Interviewer: A lone methionine stands out among the phenylalanines and acidic residues of this helical site on RNA polymerase subunit sigma-70.

The target sequence is: MESDEELVRRTLSEGSHHFGVLIQRYADYLFGLGMRLTSGNKELAEDISQQAFMRSFTYLKSFNSQKKFKHWLTGIAVNCYKDLIQKESQYLSLNIKDEPNYTPHLEGNTDFFNLIKPLNEDEKVLFTLKYVYEYQVNEIADLLNQKLGTVKSKLSRAVEKLT

The starting minibinder is: MSREDIREEFREMRRVFGPRFPELDDDQLDLLLEVLEKIADEPPDGNPEEELDRVVKRLYGKDDDNRDRRLVQLFIFVQIFLRRRRRRKR

How does the binder meet that methionine, M54?

Designer: Through its fourth helix, which runs along the site. Every structure and outcome here is a computed prediction, with no assay behind it. Swaps are always in the binder, and each variant is compared with the incumbent, the best design so far.

Interviewer: Take I to F at position 76 and R to H at position 90. I76 rests against target I23, Q50, F53 and M54, while R90 pairs with target E107. Does this weaken the interaction?

Designer: Yes, it is predicted to. F76 touches target S49, Q50 and F53 but leaves I23 and M54, and H90 loses the salt bridge. Either loss could be responsible.

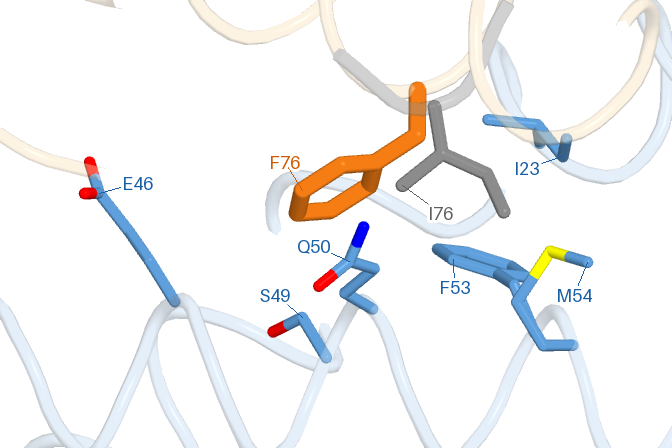
I to F at position 76 near target I23, Q50, F53 and M54, with the old side chain gray, the new one orange and target residues blue. These views use one predicted model apiece and draw its polar contacts as dashes; the text goes by what most predictions agree on, which may be fewer bonds.

Interviewer: Now I to F at position 76 comes with V to I at position 16, where the valine touches target E43. Is binding lower or higher?

Designer: Lower, in the model. I16 only grazes E43, and F76 again leaves target I23 and M54, though binder L71 gains target S16. The flat ring may fit this hydrophobic patch less well than branched isoleucine.

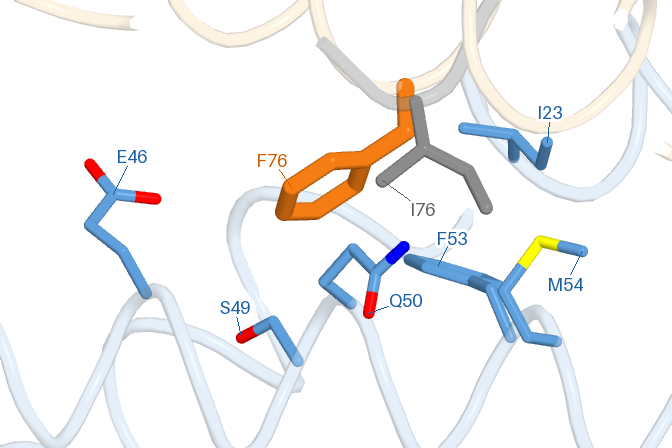
I to F at position 76, with target I23, S49, Q50, F53 and M54.

Interviewer: Evaluate D to S at position 68 with Q to K at position 79. D68 hydrogen-bonds to target S16, and Q79 lies against target Q24.

Designer: It probably underperforms the incumbent by a wide margin. The model cannot place the binder reliably, so there are no new contacts to read. Serine may be too short for the hydrogen bond, or lysine's charge may be unwelcome.

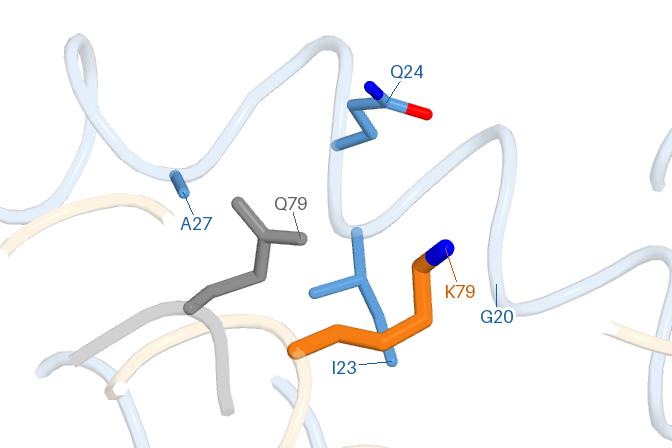
Q to K at position 79, with target G20, I23, Q24 and A27.

Interviewer: How's binding affected by G to S at position 61, a loop position with no lasting target contact, and Q to I at position 79, beside target Q24?

Designer: Negatively, by prediction. S61 stays unengaged, and I79 touches target I23 and Q24. Binder R83 gains target A27 but loses F31, and binder F17 loses target E46. Isoleucine may shift the helix, or the loop may miss glycine's flexibility.

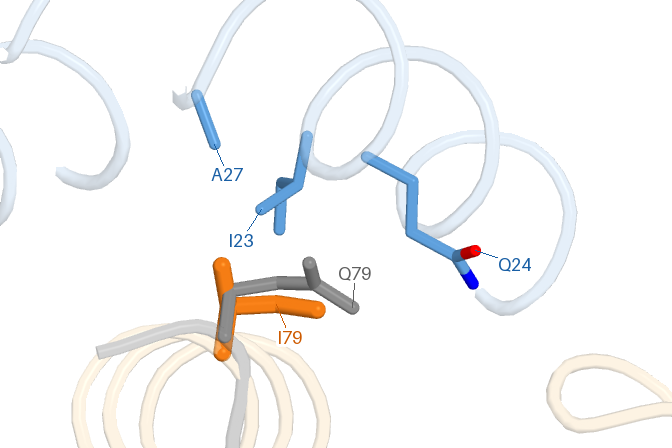
Q to I at position 79, with target I23, Q24 and A27.

Interviewer: Consider V to W at position 72 and I to L at position 76. V72 meets target F19 and F57, and I76 sits by target I23, Q50, F53 and M54. Does the interaction weaken?

Designer: Yes, sharply in the prediction, and no dependable binding arrangement emerges. Tryptophan plausibly overfills the valine's space, though leucine's different branching could also matter.

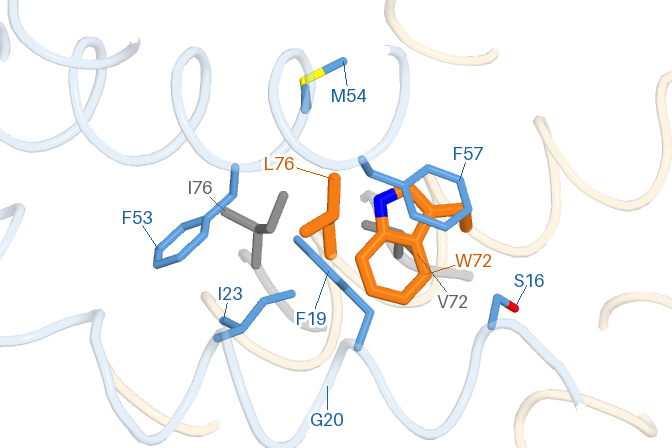
V to W at position 72 and I to L at position 76, with target F19, I23, F53, M54 and F57.

Interviewer: What about R to I at position 69 and Q to Y at position 73? R69 leans on target M54, which Q73 just brushes. Lower or higher?

Designer: Predicted binding is much lower, with the binder's placement uncertain. Long, flexible side chains may accommodate the methionine better than a stiff branch and a ring.

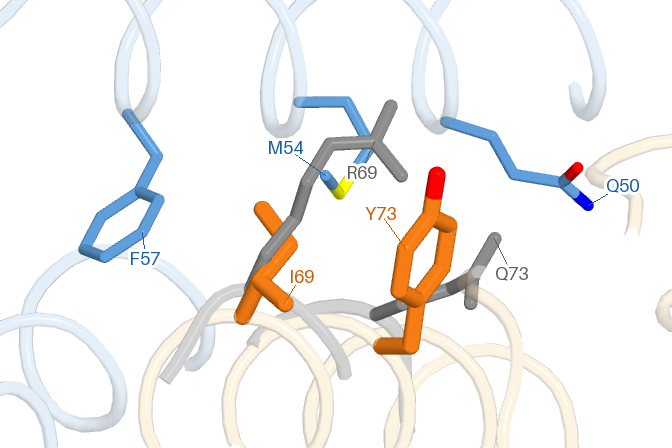
R to I at position 69 and Q to Y at position 73, with target Q50, M54 and F57.

Interviewer: Evaluate R to Y at both positions 83 and 86. Each arginine forms a salt bridge with target D28, and R83 also touches target F31 and hydrogen-bonds to the backbone of A27.

Designer: It probably falls far short of the incumbent, and the model finds no convincing docking. Tyrosines cannot form those salt bridges and may crowd the surface, but charge and shape change together here.

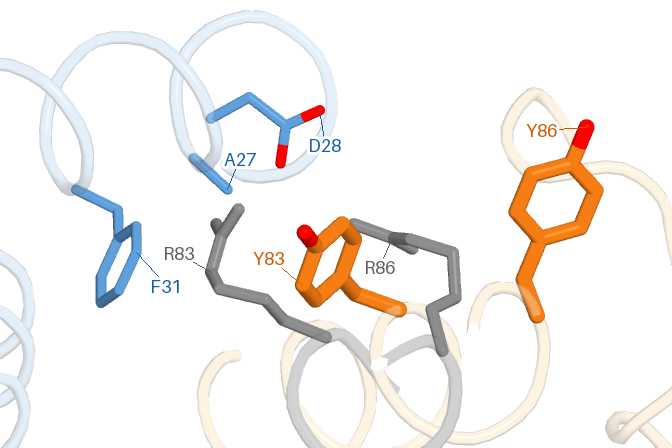
R to Y at positions 83 and 86, laid onto the earlier design's pose, with target A27, D28 and F31.

Interviewer: How's binding affected by I to F at position 76, in the patch around target M54, plus I to Y at position 80, against target E46?

Designer: Negatively, as modelled. Y80 keeps E46, and F76 again abandons target I23 and M54. Binder R15 gains a salt bridge to target E43, but binder R84 loses its bridge to E46 and binder R83 leaves target F31. F76 is the common suspect across its variants, though it never appears alone.

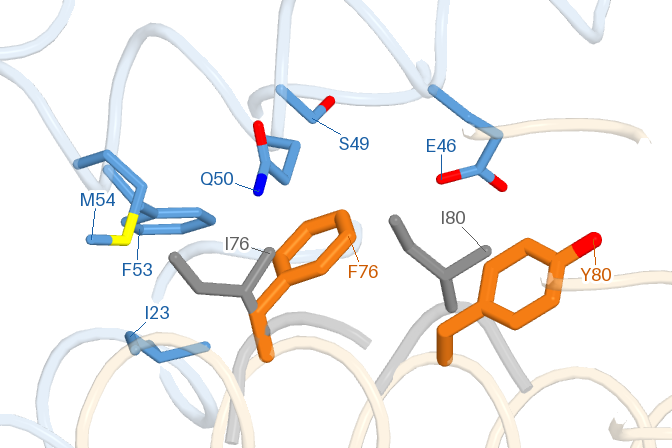
I to F at position 76 and I to Y at position 80, with target I23, E46, Q50, F53 and M54.

Interviewer: Take E to I at position 23, in a loop without steady target contact, and F to M at position 75, where the ring covers target G20 and I23. Does that weaken the interaction?

Designer: No, it is predicted to tighten, and this variant becomes the incumbent. M75 keeps both contacts and adds target H17, while binder I23 stays unengaged. Flexible methionine may follow the surface over the glycine better, although the loop swap could contribute.

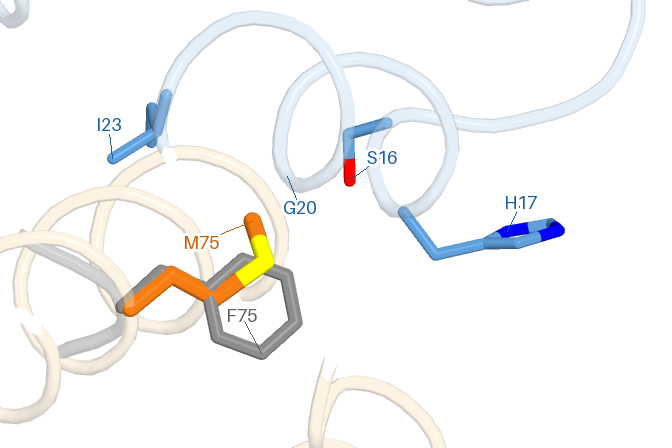
F to M at position 75, with target S16, H17, G20 and I23.

Interviewer: Is binding lower or higher after E to K at position 12 and E to M at position 49? E12 sits near the like-charged target E43, and E49 touches target H17.

Designer: Neither; the prediction is essentially the same, so the incumbent stays. K12 makes no lasting contact, and M49 trades H17 for target G20 and Q24. Removing the apparent repulsion brings no net gain in this pairing.

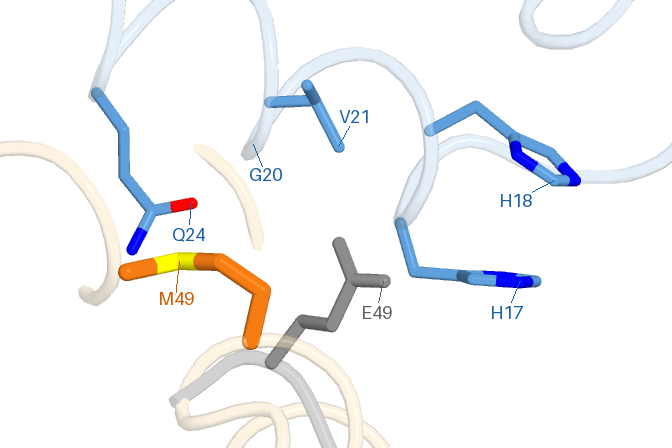
E to M at position 49, with target H17, G20, V21 and Q24.

Interviewer: Evaluate Q to H at position 73 and R to V at position 87. In the incumbent, Q73 skims target M54 and R87 skims target H105.

Designer: It probably matches the incumbent, which stays. H73 lightly touches target Q50 and M54, and V87 holds no contact. Marginal contacts seem to leave little to lose.

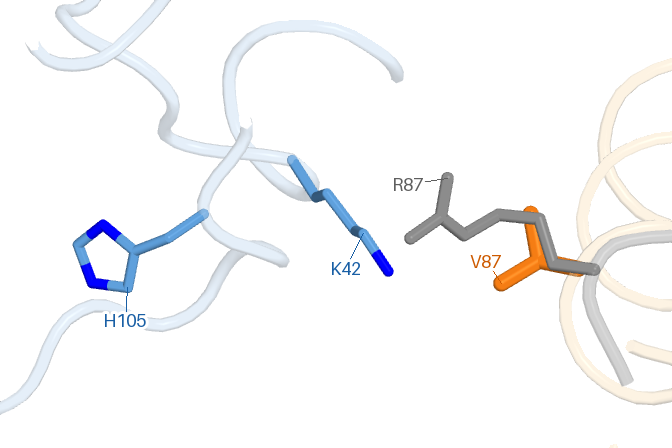
R to V at position 87, with target K42 and H105.

Interviewer: How's binding affected by R to Y at positions 15 and 20? R15 pairs with target E43. R20 pairs with target D47, hydrogen-bonds to Q50 and touches Q51.

Designer: It isn't, really, in the prediction, and neither swap is kept. Y15 disengages, Y20 retains only target Q50, and binder Q73 settles against target M54. Exposed salt bridges compete with water, which may explain why they seem dispensable.

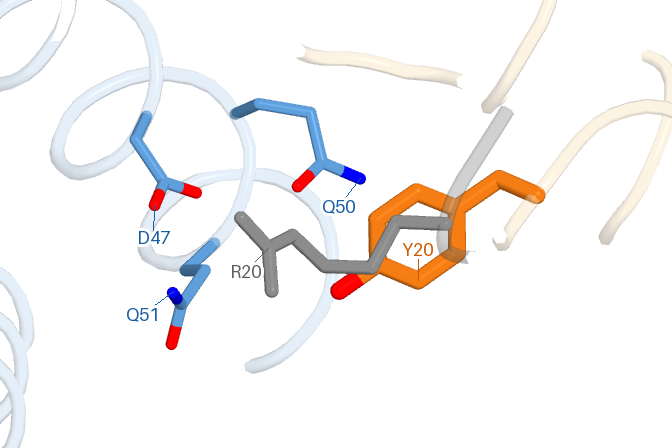
R to Y at position 20, with target D47, Q50 and Q51.

Interviewer: Consider E to R at position 49 and R to E at position 83. E49 touches target H17, while R83 now touches target F31 and pairs with target E46. Does this weaken the interaction?

Designer: No, the modelled interaction tightens, and both swaps carry forward. R49 reaches target H17 and V21. E83 touches target A27 but sits near the like-charged D28. Binder R87 picks up a salt bridge to target E46, and binder R84 nestles against that glutamate. Arginine's reach at 49 and this rearrangement may outweigh the repulsion.

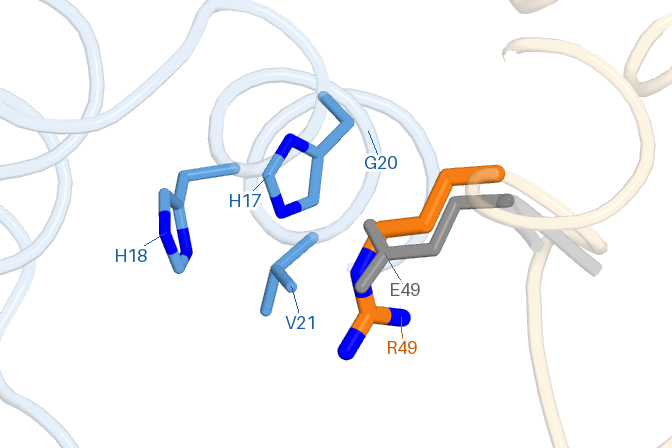
E to R at position 49, with target H17, H18, G20 and V21.

Interviewer: Take F to Y at position 17 and N to D at position 47. F17 lies against target E46, D47 and Q50, and N47 makes a backbone hydrogen bond to target Q24. Lower or higher?

Designer: Predicted binding is lower. Y17 hydrogen-bonds to target E46 but leaves D47 and Q50. The new aspartate loses target Q24, and binder R20 loses its hydrogen bond to target Q50. Those losses seem to outweigh the new bond and binder R49 reaching target G20.

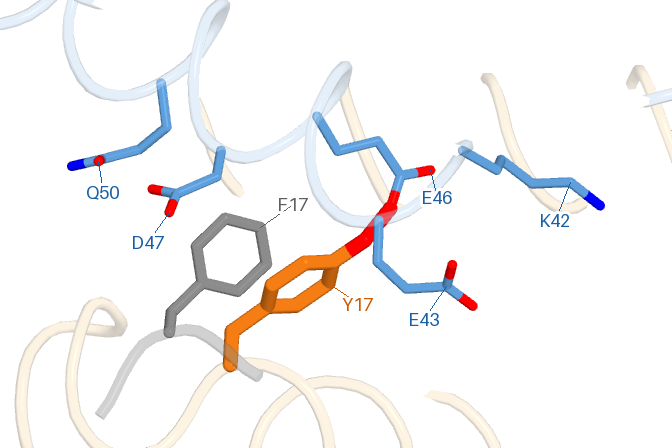
F to Y at position 17, with target E43, E46, D47 and Q50.

Interviewer: Evaluate V to F at position 72 with E to L at position 83. V72 contacts target F19, M54 and F57, and E83 lies by target A27 and D28.

Designer: It probably underperforms the incumbent badly, and no trustworthy placement results. As with tryptophan, a ring at 72 may be too bulky, though leucine at 83 cannot be cleared.

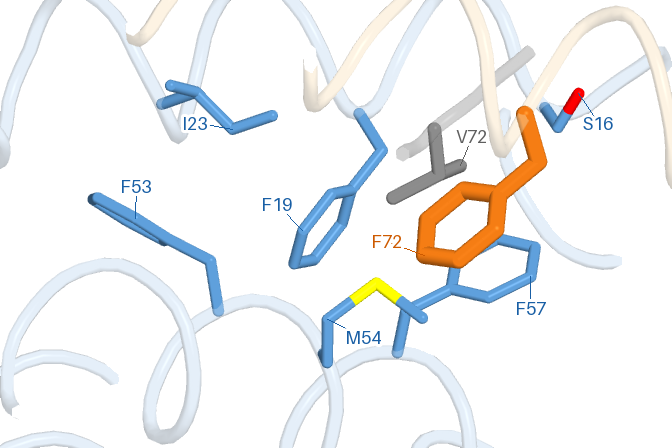
V to F at position 72, with target F19, F53, M54 and F57.

Interviewer: How's binding affected by F to L at position 17 and R to K at position 84? F17 spans target E46, D47 and Q50, and R84 both rests on and pairs with target E46.

Designer: Very negatively, by prediction. L17 keeps only Q50, and K84 keeps the salt bridge without the close packing. Binder R49 loses target V21 and binder M75 loses target I23, although binder Q73 gains target M54. Broad, flat side chains may help seat the whole binder.

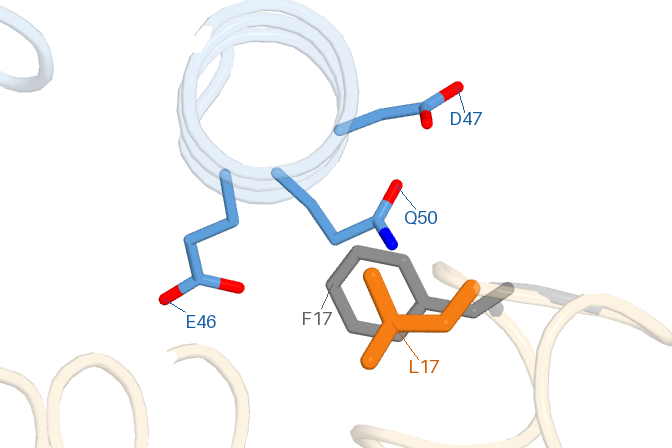
F to L at position 17, with target E46, D47 and Q50.

Interviewer: Consider E to I at position 37, in the second helix with no steady target contact, and G to E at position 46, a loop glycine grazing target Q24. Does the interaction weaken?

Designer: No, it is expected to tighten, making this the incumbent. I37 stays unengaged and the new glutamate still only grazes Q24. Binder R49 gains target G20 and binder Q73 gains target M54, but the swapped residues' own contacts don't explain the improvement.

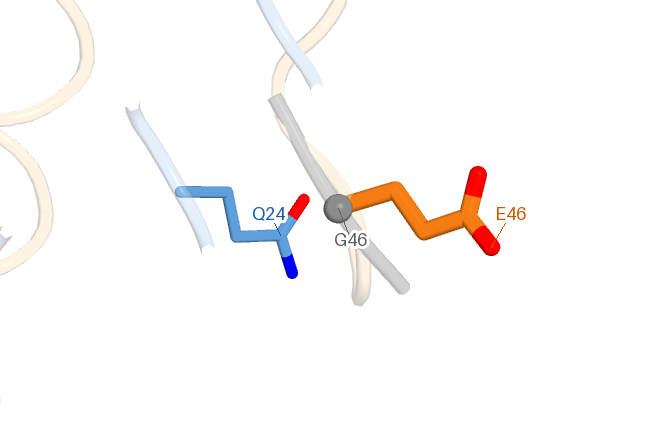
G to E at position 46, with target Q24.

Interviewer: Which design comes out best overall?

Designer: That one, with a confidently modelled interface and predicted binding far better than the start. It carries I23, I37, E46, R49, M75 and E83.

Its sequence is: MSREDIREEFREMRRVFGPRFPILDDDQLDLLLEVLIKIADEPPDENPREELDRVVKRLYGKDDDNRDRRLVQLMIFVQIFLERRRRRKR

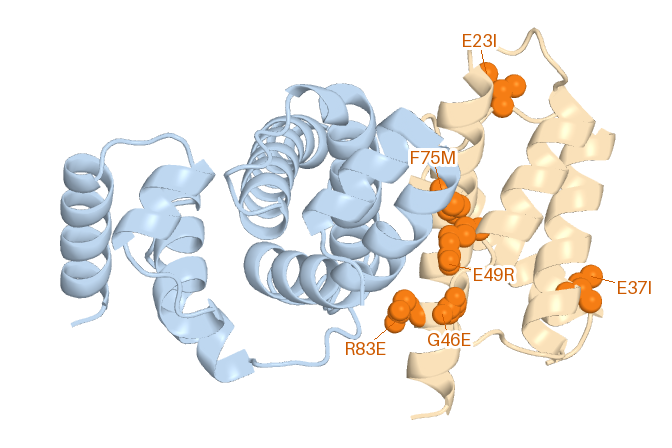
The final complex, with the target pale blue, the binder pale orange and side chains that differ from the start as orange spheres.

Interviewer: So what does this target want from a binder?

Designer: The predictions favor compact branched residues, binder V72 and I76, in the hydrophobic patch of target F19, I23, F53, M54 and F57. Beside them, they favor flexible M75 over target G20 and long R49 along target H17 and V21. They also favor keeping binder D68 bonded to target S16, R69 against target M54, Q79 by target Q24, F17 against target Q50 and R84 paired with target E46. The binder's salt bridges from positions 15 and 20 look negotiable.

Swaps always come in pairs, so individual preferences remain inferences. Still, the predictions argue against aromatic rings at binder positions 72 and 76, tyrosines at 83 and 86 together, and tyrosine or leucine at 17.